# Mutations in a minibinder against a CopG domain-containing protein

A phenylalanine stands out on a helix of the target, a ribbon-helix-helix protein CopG domain-containing protein from Enterobacterales. The starting design, a 63-residue minibinder, gathers nonpolar side chains from both of its helices around this ring. All structures and binding outcomes described here are computed, and none is measured in an experiment.

Target sequence: MSDLKRAKQTQFRLSNSLDHALEKEADRRGVSKNELAKKYVIAALTDAGTSTFKSDTHIRHSASANYILIYLSVFFIMQQNPSLSEEQATQIANEFIFSKATSRVQALLQQLGIEE

Starting design: SISLEEAKEILSAVVDDFIKKSKESLEKEGKNPPTEFLRHKLFYYAVKENIIDVFKKLKELNQ

Modelled complex:
């Protein structure tokens, strides 16, 4: 608790693809990008078995899944088209894979009357 | 290079594992699967489908 009163600001740089993925997920959750990143760092550093870790397991799992799927997407795109840079492959993944998936799910849930 | 079938197998394994672990976590807490779990499940399946579609499209362009 005393550490929270003397909290330090931590800064880091992310690749464009990771930053975009973080921003999209933060927007979906209605939190800032920095707030979501802070939660992921805390979850990674806390011991398994704490009540905080147990309540954050779903958040850590979702974040890990997103990062793994982003990396796989870029890997598969570059495997099929080796002339593409990592940055270009990331733009394709963001536009045609993740952005579309978010829109499709949101539209489906609205159509089914489950959300909004 | 990786084949379409190998990509499908990898994607299926990753997505199914994430959904299973998410469901197990909610069950440990004694919660009903909420709308958020359904949203995550649908999202991961949609991502998987879109990756496969992009893979097929790029393969067609490269022959």
């Amino acid at each position: 608790m005393s550490d929270l009163k003397r909290a330090k600001q931590t800064q880091f740089r992310l690749s464009n693809s990771l930053d975009h993925a973080l921003e999209k997920e933060a927007d979906r959750r209605g939190v800032s990008k920095n707030e979501l990143a802070k939660k992921y760092v805390i979850a990674a550093l806390t011991d398994a078995g704490t009540s905080t870790f147990k309540s954050d397991t779903h958040i850590r799992h979702s974040a890990s899944a997103n990062y793994i799927l982003i990396y796989l997407s870029v890997f598969f795109i570059m495997q099929q088209n080796p002339s593409l840079s990592e940055e270009q492959a990331t733009q394709i993944a963001n536009e045609f894979i993740f952005s579309k998936a978010t829109s499709r799910v949101q539209a489906l849930l609205q159509q089914l009357g489950i959300e909004e | 290079s990786i084949s379409l079938e190998e990509a499908k197998e990898i994607l299926s394994a990753v997505v199914d594992d994430f959904i299973k672990k998410s469901k197990e976590s909610l069950e440990k807490e004694g919660k009903n699967p909420p709308t958020e779990f359904l949203r995550h499940k649908l999202f991961y399946y949609a991502v998987k489908e879109n990756i496969i579609d992009v893979f097929k499209k790029l393969k067609e362009l490269n022959q």

The phenylalanine, target F76, meets binder I2, A7, I10, L11, I51 and F55. Binder helix 2 runs from target L109 and E115, past A101 and I97, to Q80. Each candidate is built on and compared with the reference, the best design so far, which is initially the starting design. Mutations always refer to the binder.

## K59I

Binder K59, late in helix 2, only grazes target Q80. The predicted effect of K59I is a large reduction in target engagement, and the mutation is dropped. The candidate has no reliable placement on the target. So light a contact does not explain the loss, although a nonpolar, β-branched side chain may be a poor fit near this helix end.

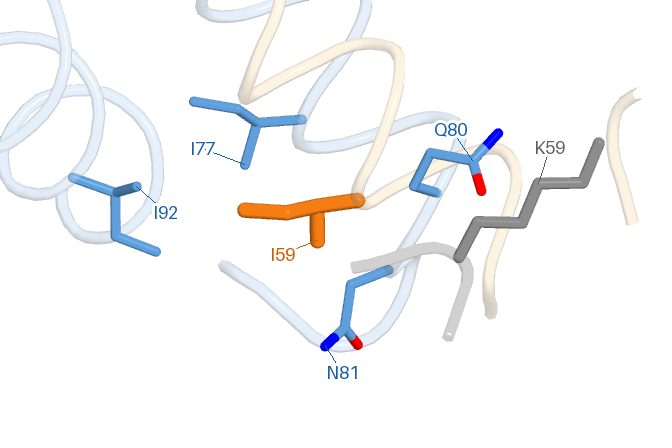
K59I laid onto the earlier design's pose, with the old side chain gray, the new one orange and target I77, Q80, N81 and I92 blue. Only one of the repeated predictions is pictured each time, with dashes for its possible hydrogen bonds; the text goes by what most predictions agree on, which may be fewer bonds.

## E29Q/R39Q/V47Y

Binder E29 in helix 1 has no consistent target partner. In helix 2, R39 rests on target L109 and forms a salt bridge with E115, while binder V47 lies against target L69 and F98. With E29Q/R39Q/V47Y in place, the binder is predicted to fall far short of the reference, which is kept. No dependable pose emerges. Glutamine cannot keep the salt bridge and tyrosine may crowd the valine's site, but these effects are not separated.

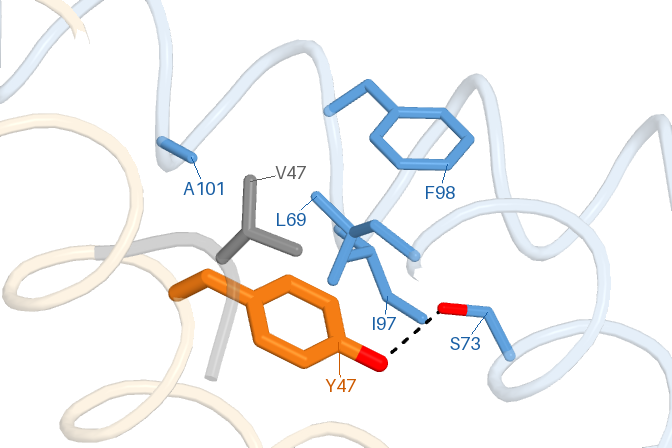
V47Y with target L69, S73, I97, F98 and A101.

## K59R

This candidate exchanges binder K59, at the edge of target Q80, for arginine. Predicted affinity following K59R is essentially unchanged, so lysine stays. The arginine settles against target Q80 without evident benefit, suggesting that either long, positively charged side chain suits the position.

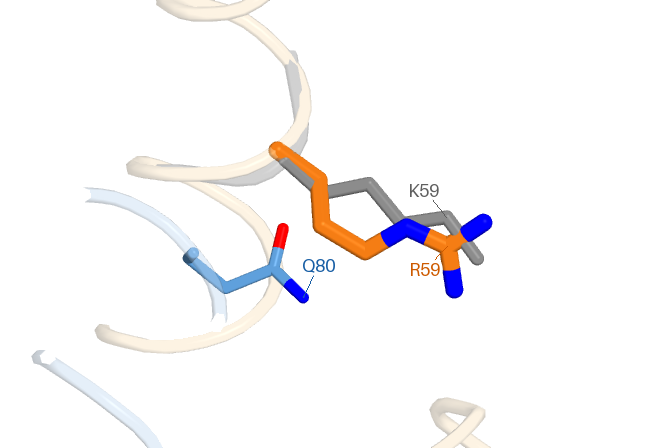
K59R beside target Q80, with the old binder laid onto the new pose.

## E29D

Binder E29, which lacks a steady contact from its place in helix 1, is shortened by one methylene group. Applied to this binder, E29D is predicted to be highly beneficial for binding, and the candidate becomes the reference.

D29 lies against target D56, T57 and H58 and hydrogen-bonds to both backbone and side chains of T57 and H58. Binder S25 gains contact with target T57, while binder L42 leaves target L108. Since the charge is the same, the gain probably comes from geometry: the shorter side chain seems to hold its carboxylate where the target's donors can reach it, outweighing the nearby negative charge of target D56.

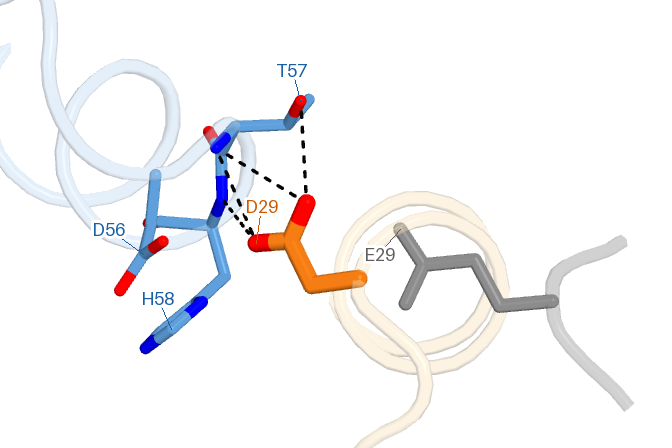
E29D with target D56, T57 and H58, the old binder laid onto the new pose.

## I10V/K21Y/K59Q

In helix 1, binder I10 contacts target F76 and binder K21 contacts target H61; binder K59 skims target Q80. The predicted effect of I10V/K21Y/K59Q is much weaker binding, and the set is discarded. Y21 and Q59 contact target H61 and Q80 respectively, but V10 scarcely reaches the phenylalanine. Binder D29 loses part of its hold on target D56 and T57, although binder L42 regains target L108. Looser packing at both ends of helix 1 may be responsible.

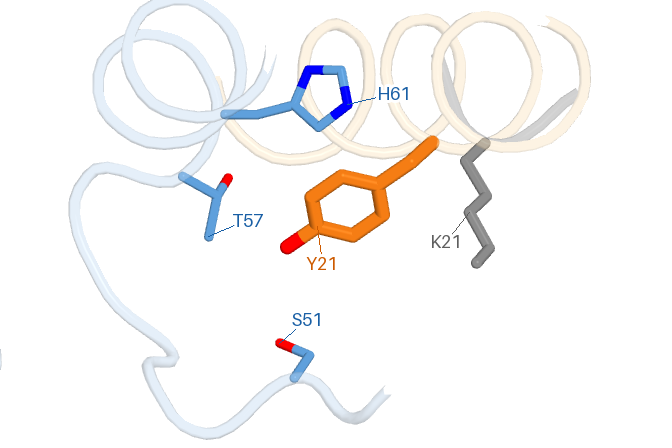
K21Y with target S51, T57 and H61.

## F55Y

Binder F55 in helix 2 sits against target Q80 in the reference. Carrying F55Y, the modelled complex appears far less stable, so phenylalanine is retained. No well-defined binding mode is found. The only addition is a hydroxyl group, which may lack room or a hydrogen-bond partner near target F76 and Q80.

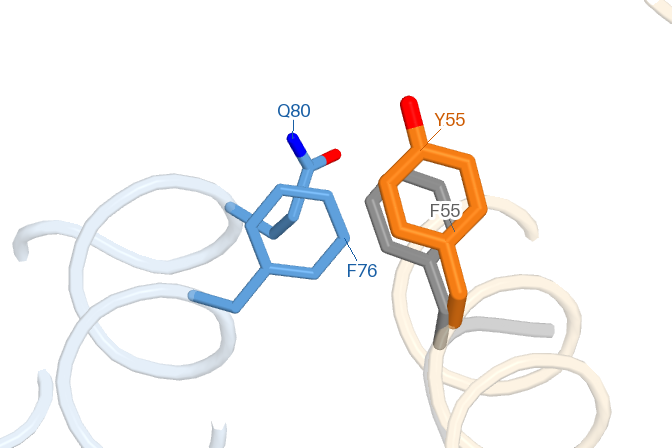
F55Y with target F76 and Q80.

## K59I on the E29D background

Isoleucine again replaces binder K59, still in marginal contact with target Q80, now with D29 present. Predicted target engagement is sharply reduced, and the reference stands. The pose is again uncertain, so the new hydrogen bonds of D29 apparently cannot compensate for isoleucine here.

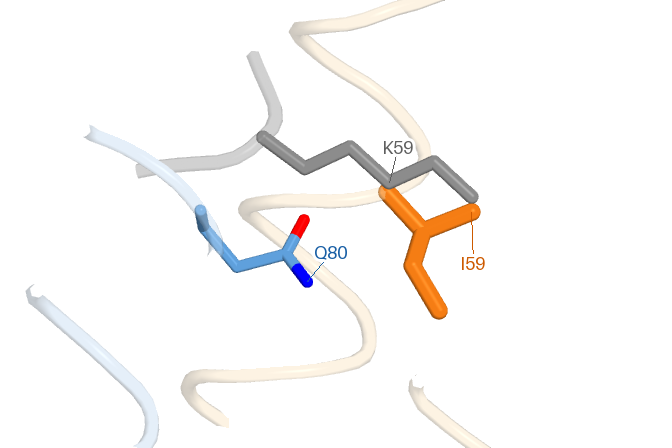
K59I beside target Q80.

## S1A/S25K/R39L

Binder S1, in the N-terminal loop, brushes target Q79, and binder S25 in helix 1 adjoins target T57 and H58. Binder R39 engages target L109 and E115. With S1A/S25K/R39L in place, the binder is expected to underperform the reference badly, and none of the mutations is kept. It cannot be placed with confidence. Leucine gives up the salt bridge and lysine may crowd the T57 region of the target, and either could contribute.

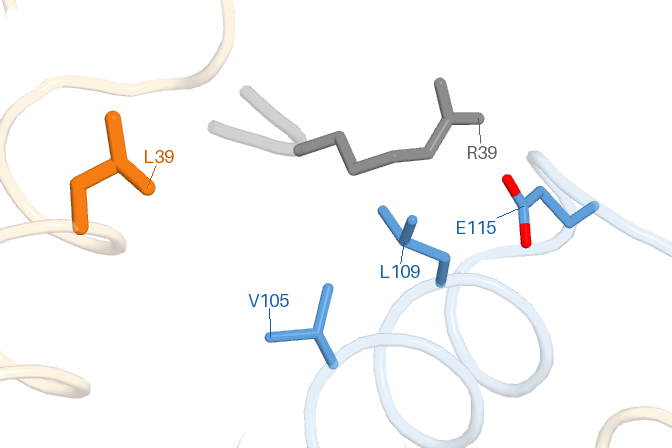
R39L laid onto the earlier design's pose, with target V105, L109 and E115.

## L38M/F43M/F55M

Along helix 2, binder L38, F43 and F55 meet target L109, A101 and Q80 respectively. Computed affinity following L38M/F43M/F55M turns out far lower, and the candidate is set aside. It yields no trustworthy pose. Methionine is nonpolar too, so side-chain shape or rigidity probably matters at one or more of these positions.

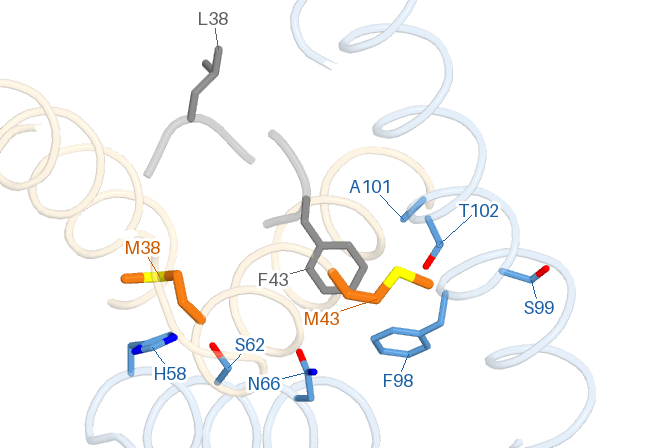
F43M and L38M laid onto the earlier design's pose, with target H58, S62, N66, F98, S99, A101 and T102.

## L11K

Binder L11 in helix 1 belongs to the cluster around target F76. L11K is predicted to be severely detrimental to binding, and leucine remains. The complex has no clear arrangement. A plausible cause is the cost of bringing a charged amine into a nonpolar cluster, where it would have to shed water.

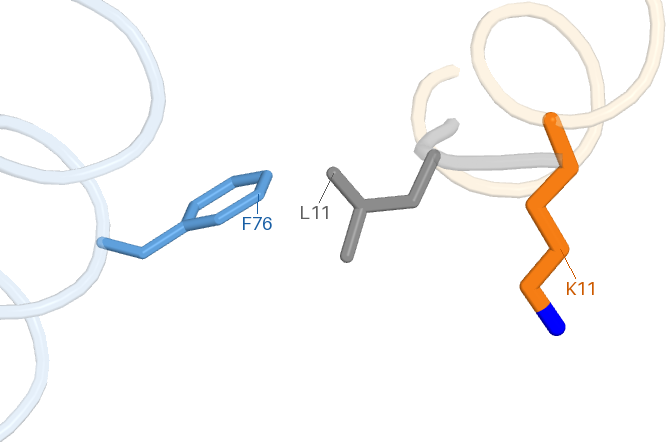
L11K laid onto the earlier design's pose, beside target F76.

## A7V/S25A/F43Y

In helix 1, binder A7 touches target F76 and binder S25 touches target T57 and H58; binder F43 in helix 2 covers target A101. The expected effect of A7V/S25A/F43Y is that binding gets stronger, and all three mutations enter the reference.

V7 and A25 keep the same partners, while Y43 adds packing and a hydrogen bond with target N66. Binder K28 now reaches target T57 and binder N62 hydrogen-bonds to target N81, but binder K21 draws back from target H61. Fuller packing by valine and the new polar contacts may each help, though no single mutation can be credited.

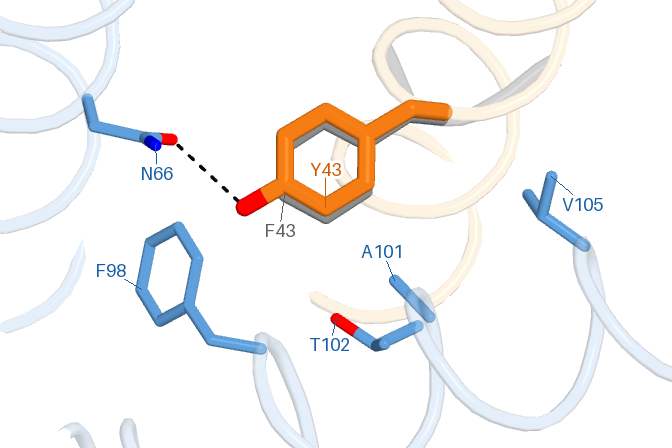
F43Y with target N66, F98, A101, T102 and V105.

## V7I/K21E/L26V

These positions all lie in helix 1, where binder V7 contacts target F76, binder K21 grazes target H61 and binder L26 leans on target H58. Carrying V7I/K21E/L26V, the modelled complex appears about as stable as the reference, which is retained. I7 and V26 preserve their contacts, and E21 rests on target H61. Binder Y44 gains a hydrogen bond to that histidine, while binder K28 loses target T57. The changes may be individually minor or may offset one another.

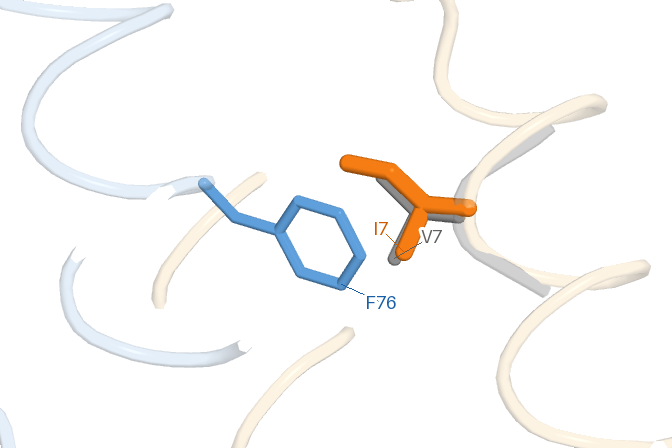
V7I beside target F76.

## F18M/K28A/H40D

Binder F18 in helix 1 lies against target H61, A65, I68 and L69, with its backbone hydrogen-bonded to H61. Further along, binder K28 contacts target T57, and binder H40 in helix 2 only just reaches target H58 and S62. F18M/K28A/H40D improves predicted target engagement, making this candidate the reference.

M18 keeps the backbone bond and nonpolar contacts but no longer packs against target H61. A28 still meets target T57, and D40 hydrogen-bonds to target H58. Binder D29 loses its bond to that histidine's side chain and gains contact with target S55. Binder Y44 bonds to target H61, while binder Y43 loses its bond to target N66, which therefore seems dispensable. A better polar fit around the target's histidines may explain the gain, but the mutations are not tested separately.

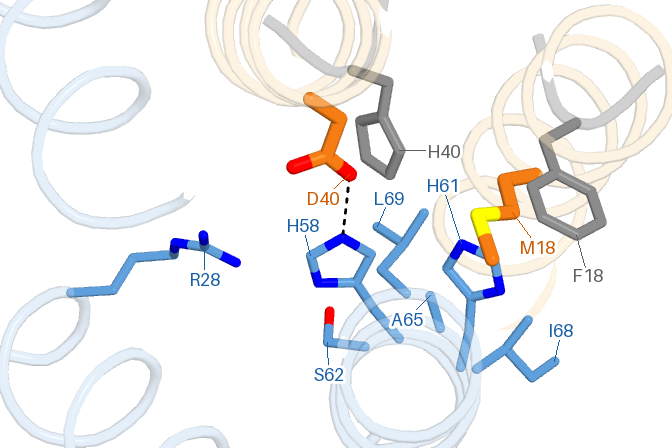
F18M and H40D with target R28, H58, H61, S62, A65, I68 and L69.

## V7N/M18L/R39Q

Binder V7 adjoins target F76, and binder M18 covers target A65, I68 and L69. Binder R39 lies along target V105 and L109 and pairs with E115. With V7N/M18L/R39Q in place, the binder is predicted to trail the reference by a wide margin and is not carried forward. Its position on the target is unresolved. A polar amide beside the phenylalanine, branching at position 18 and the missing positive charge are all possible causes.

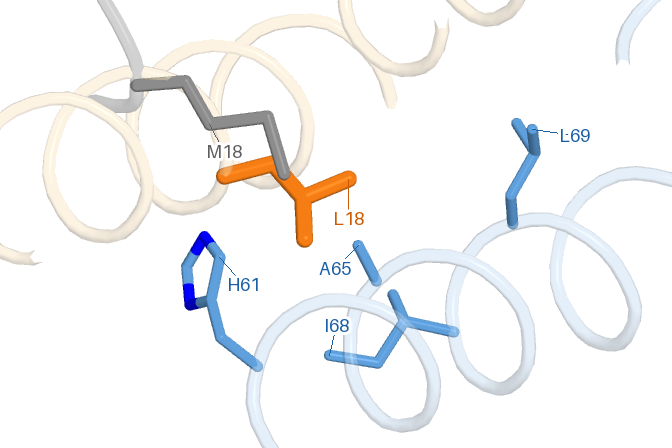
M18L with target H61, A65, I68 and L69.

## L38N

Binder L38, early in helix 2, makes a nonpolar contact with target L109. Predicted affinity following L38N is much lower, so leucine is kept. No convincing pose is obtained. Asparagine is polar and less favorable in a helix, so it probably makes a poor partner for the target's leucine.

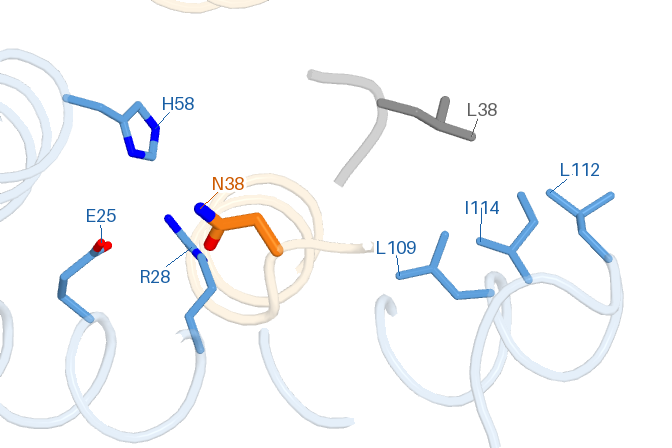
L38N laid onto the earlier design's pose, with target E25, R28, H58, L109, L112 and I114.

## L26F/K31I/L38E

Binder L26 contacts target H58, binder K31 in the loop between the helices has no regular partner, and binder L38 contacts target L109. Applied to this binder, L26F/K31I/L38E is predicted to harm binding greatly, and the reference is unchanged.

The pose shifts. F26 meets target K54 and H58 and I31 meets target K54, but E38 has no lasting contact. Binder S22 and L42 gain interactions with target H58 and L108 respectively. Meanwhile binder A25 leaves target H58, and binder D29 loses target S55 and its bond to the T57 backbone. The added contacts apparently cannot make up for those lost at positions 29 and 38.

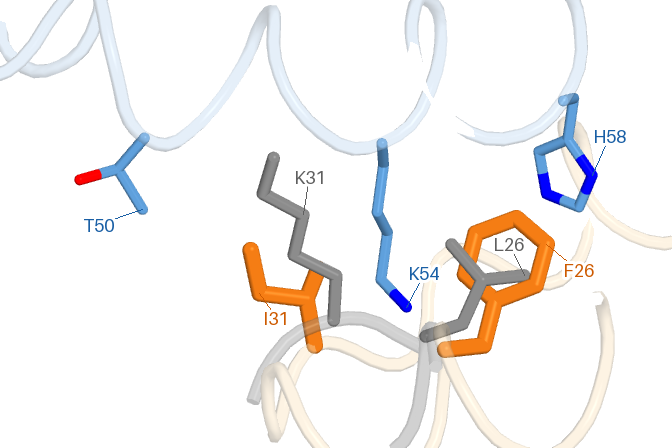
K31I and L26F with target T50, K54 and H58, the old binder laid onto the new pose.

## K21Q/E36M/N62L

Binder K21 lightly touches target H61. At opposite ends of helix 2, binder E36 rests on target H58, and binder N62 hydrogen-bonds to target N81 and the Q80 backbone. The computed effect of K21Q/E36M/N62L is far weaker binding, and the mutations are dropped. No reliable complex is modelled. Leucine cannot form the side-chain hydrogen bonds of asparagine, which is a plausible cause, though not an isolated one.

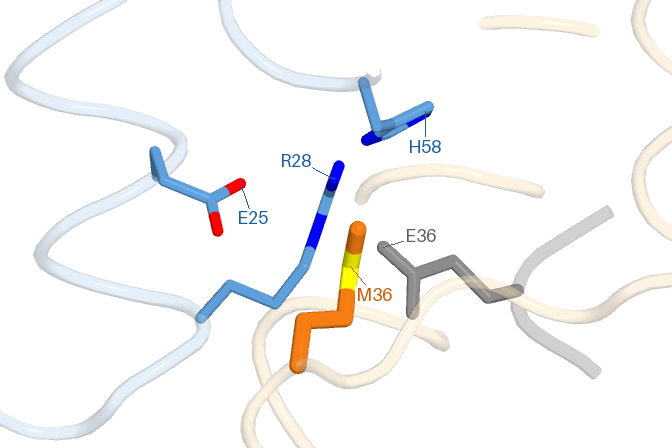
E36M laid onto the earlier design's pose, with target E25, R28 and H58.

## A7V/F18M/S25A/K28A/E29D/H40D/F43Y

The best design overall combines E29D, A7V/S25A/F43Y and F18M/K28A/H40D. It is predicted to bind far better than the starting design, and its interface is modelled with confidence.

Final design: SISLEEVKEILSAVVDDMIKKSKEALEADGKNPPTEFLRDKLYYYAVKENIIDVFKKLKELNQ

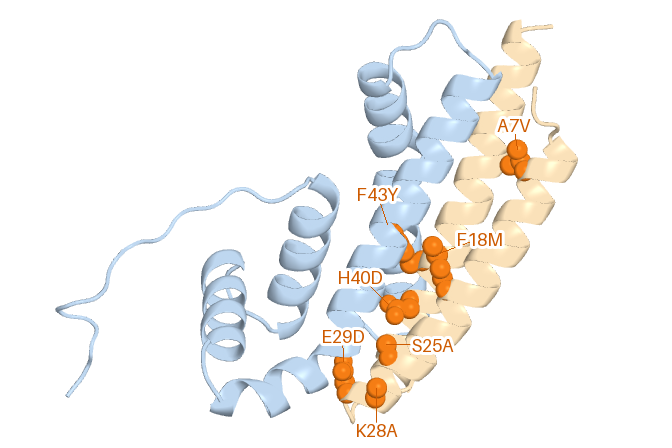
The whole final complex, with the target pale blue, the binder pale orange and side chains that differ from the start as orange spheres.

## What the predictions favor against this target

The predictions favor a long nonpolar face with polar contacts at its ends. Binder I2, V7, I10, L11, I51 and F55 enclose target F76. Binder M18, Y44 and V47 cover the patch around target L69, and binder L38 and L42 meet target L109.

The clearest predicted gain comes from a short carboxylate at binder position 29, which in the final design accepts hydrogen bonds from the backbone of target D56, T57 and H58. Nearby, binder A25, A28 and D40 are favored only as members of their sets. Near target Q80, the predictions support lysine or arginine at binder position 59. Binder R39, paired with target E115, and binder N62, bonded to target Q80 and N81, also seem worth keeping, although they are only ever replaced alongside other residues.

The changes to avoid, each strongly disfavored on its own in the predictions, are lysine at binder position 11, asparagine at 38, tyrosine at 55 and isoleucine at 59.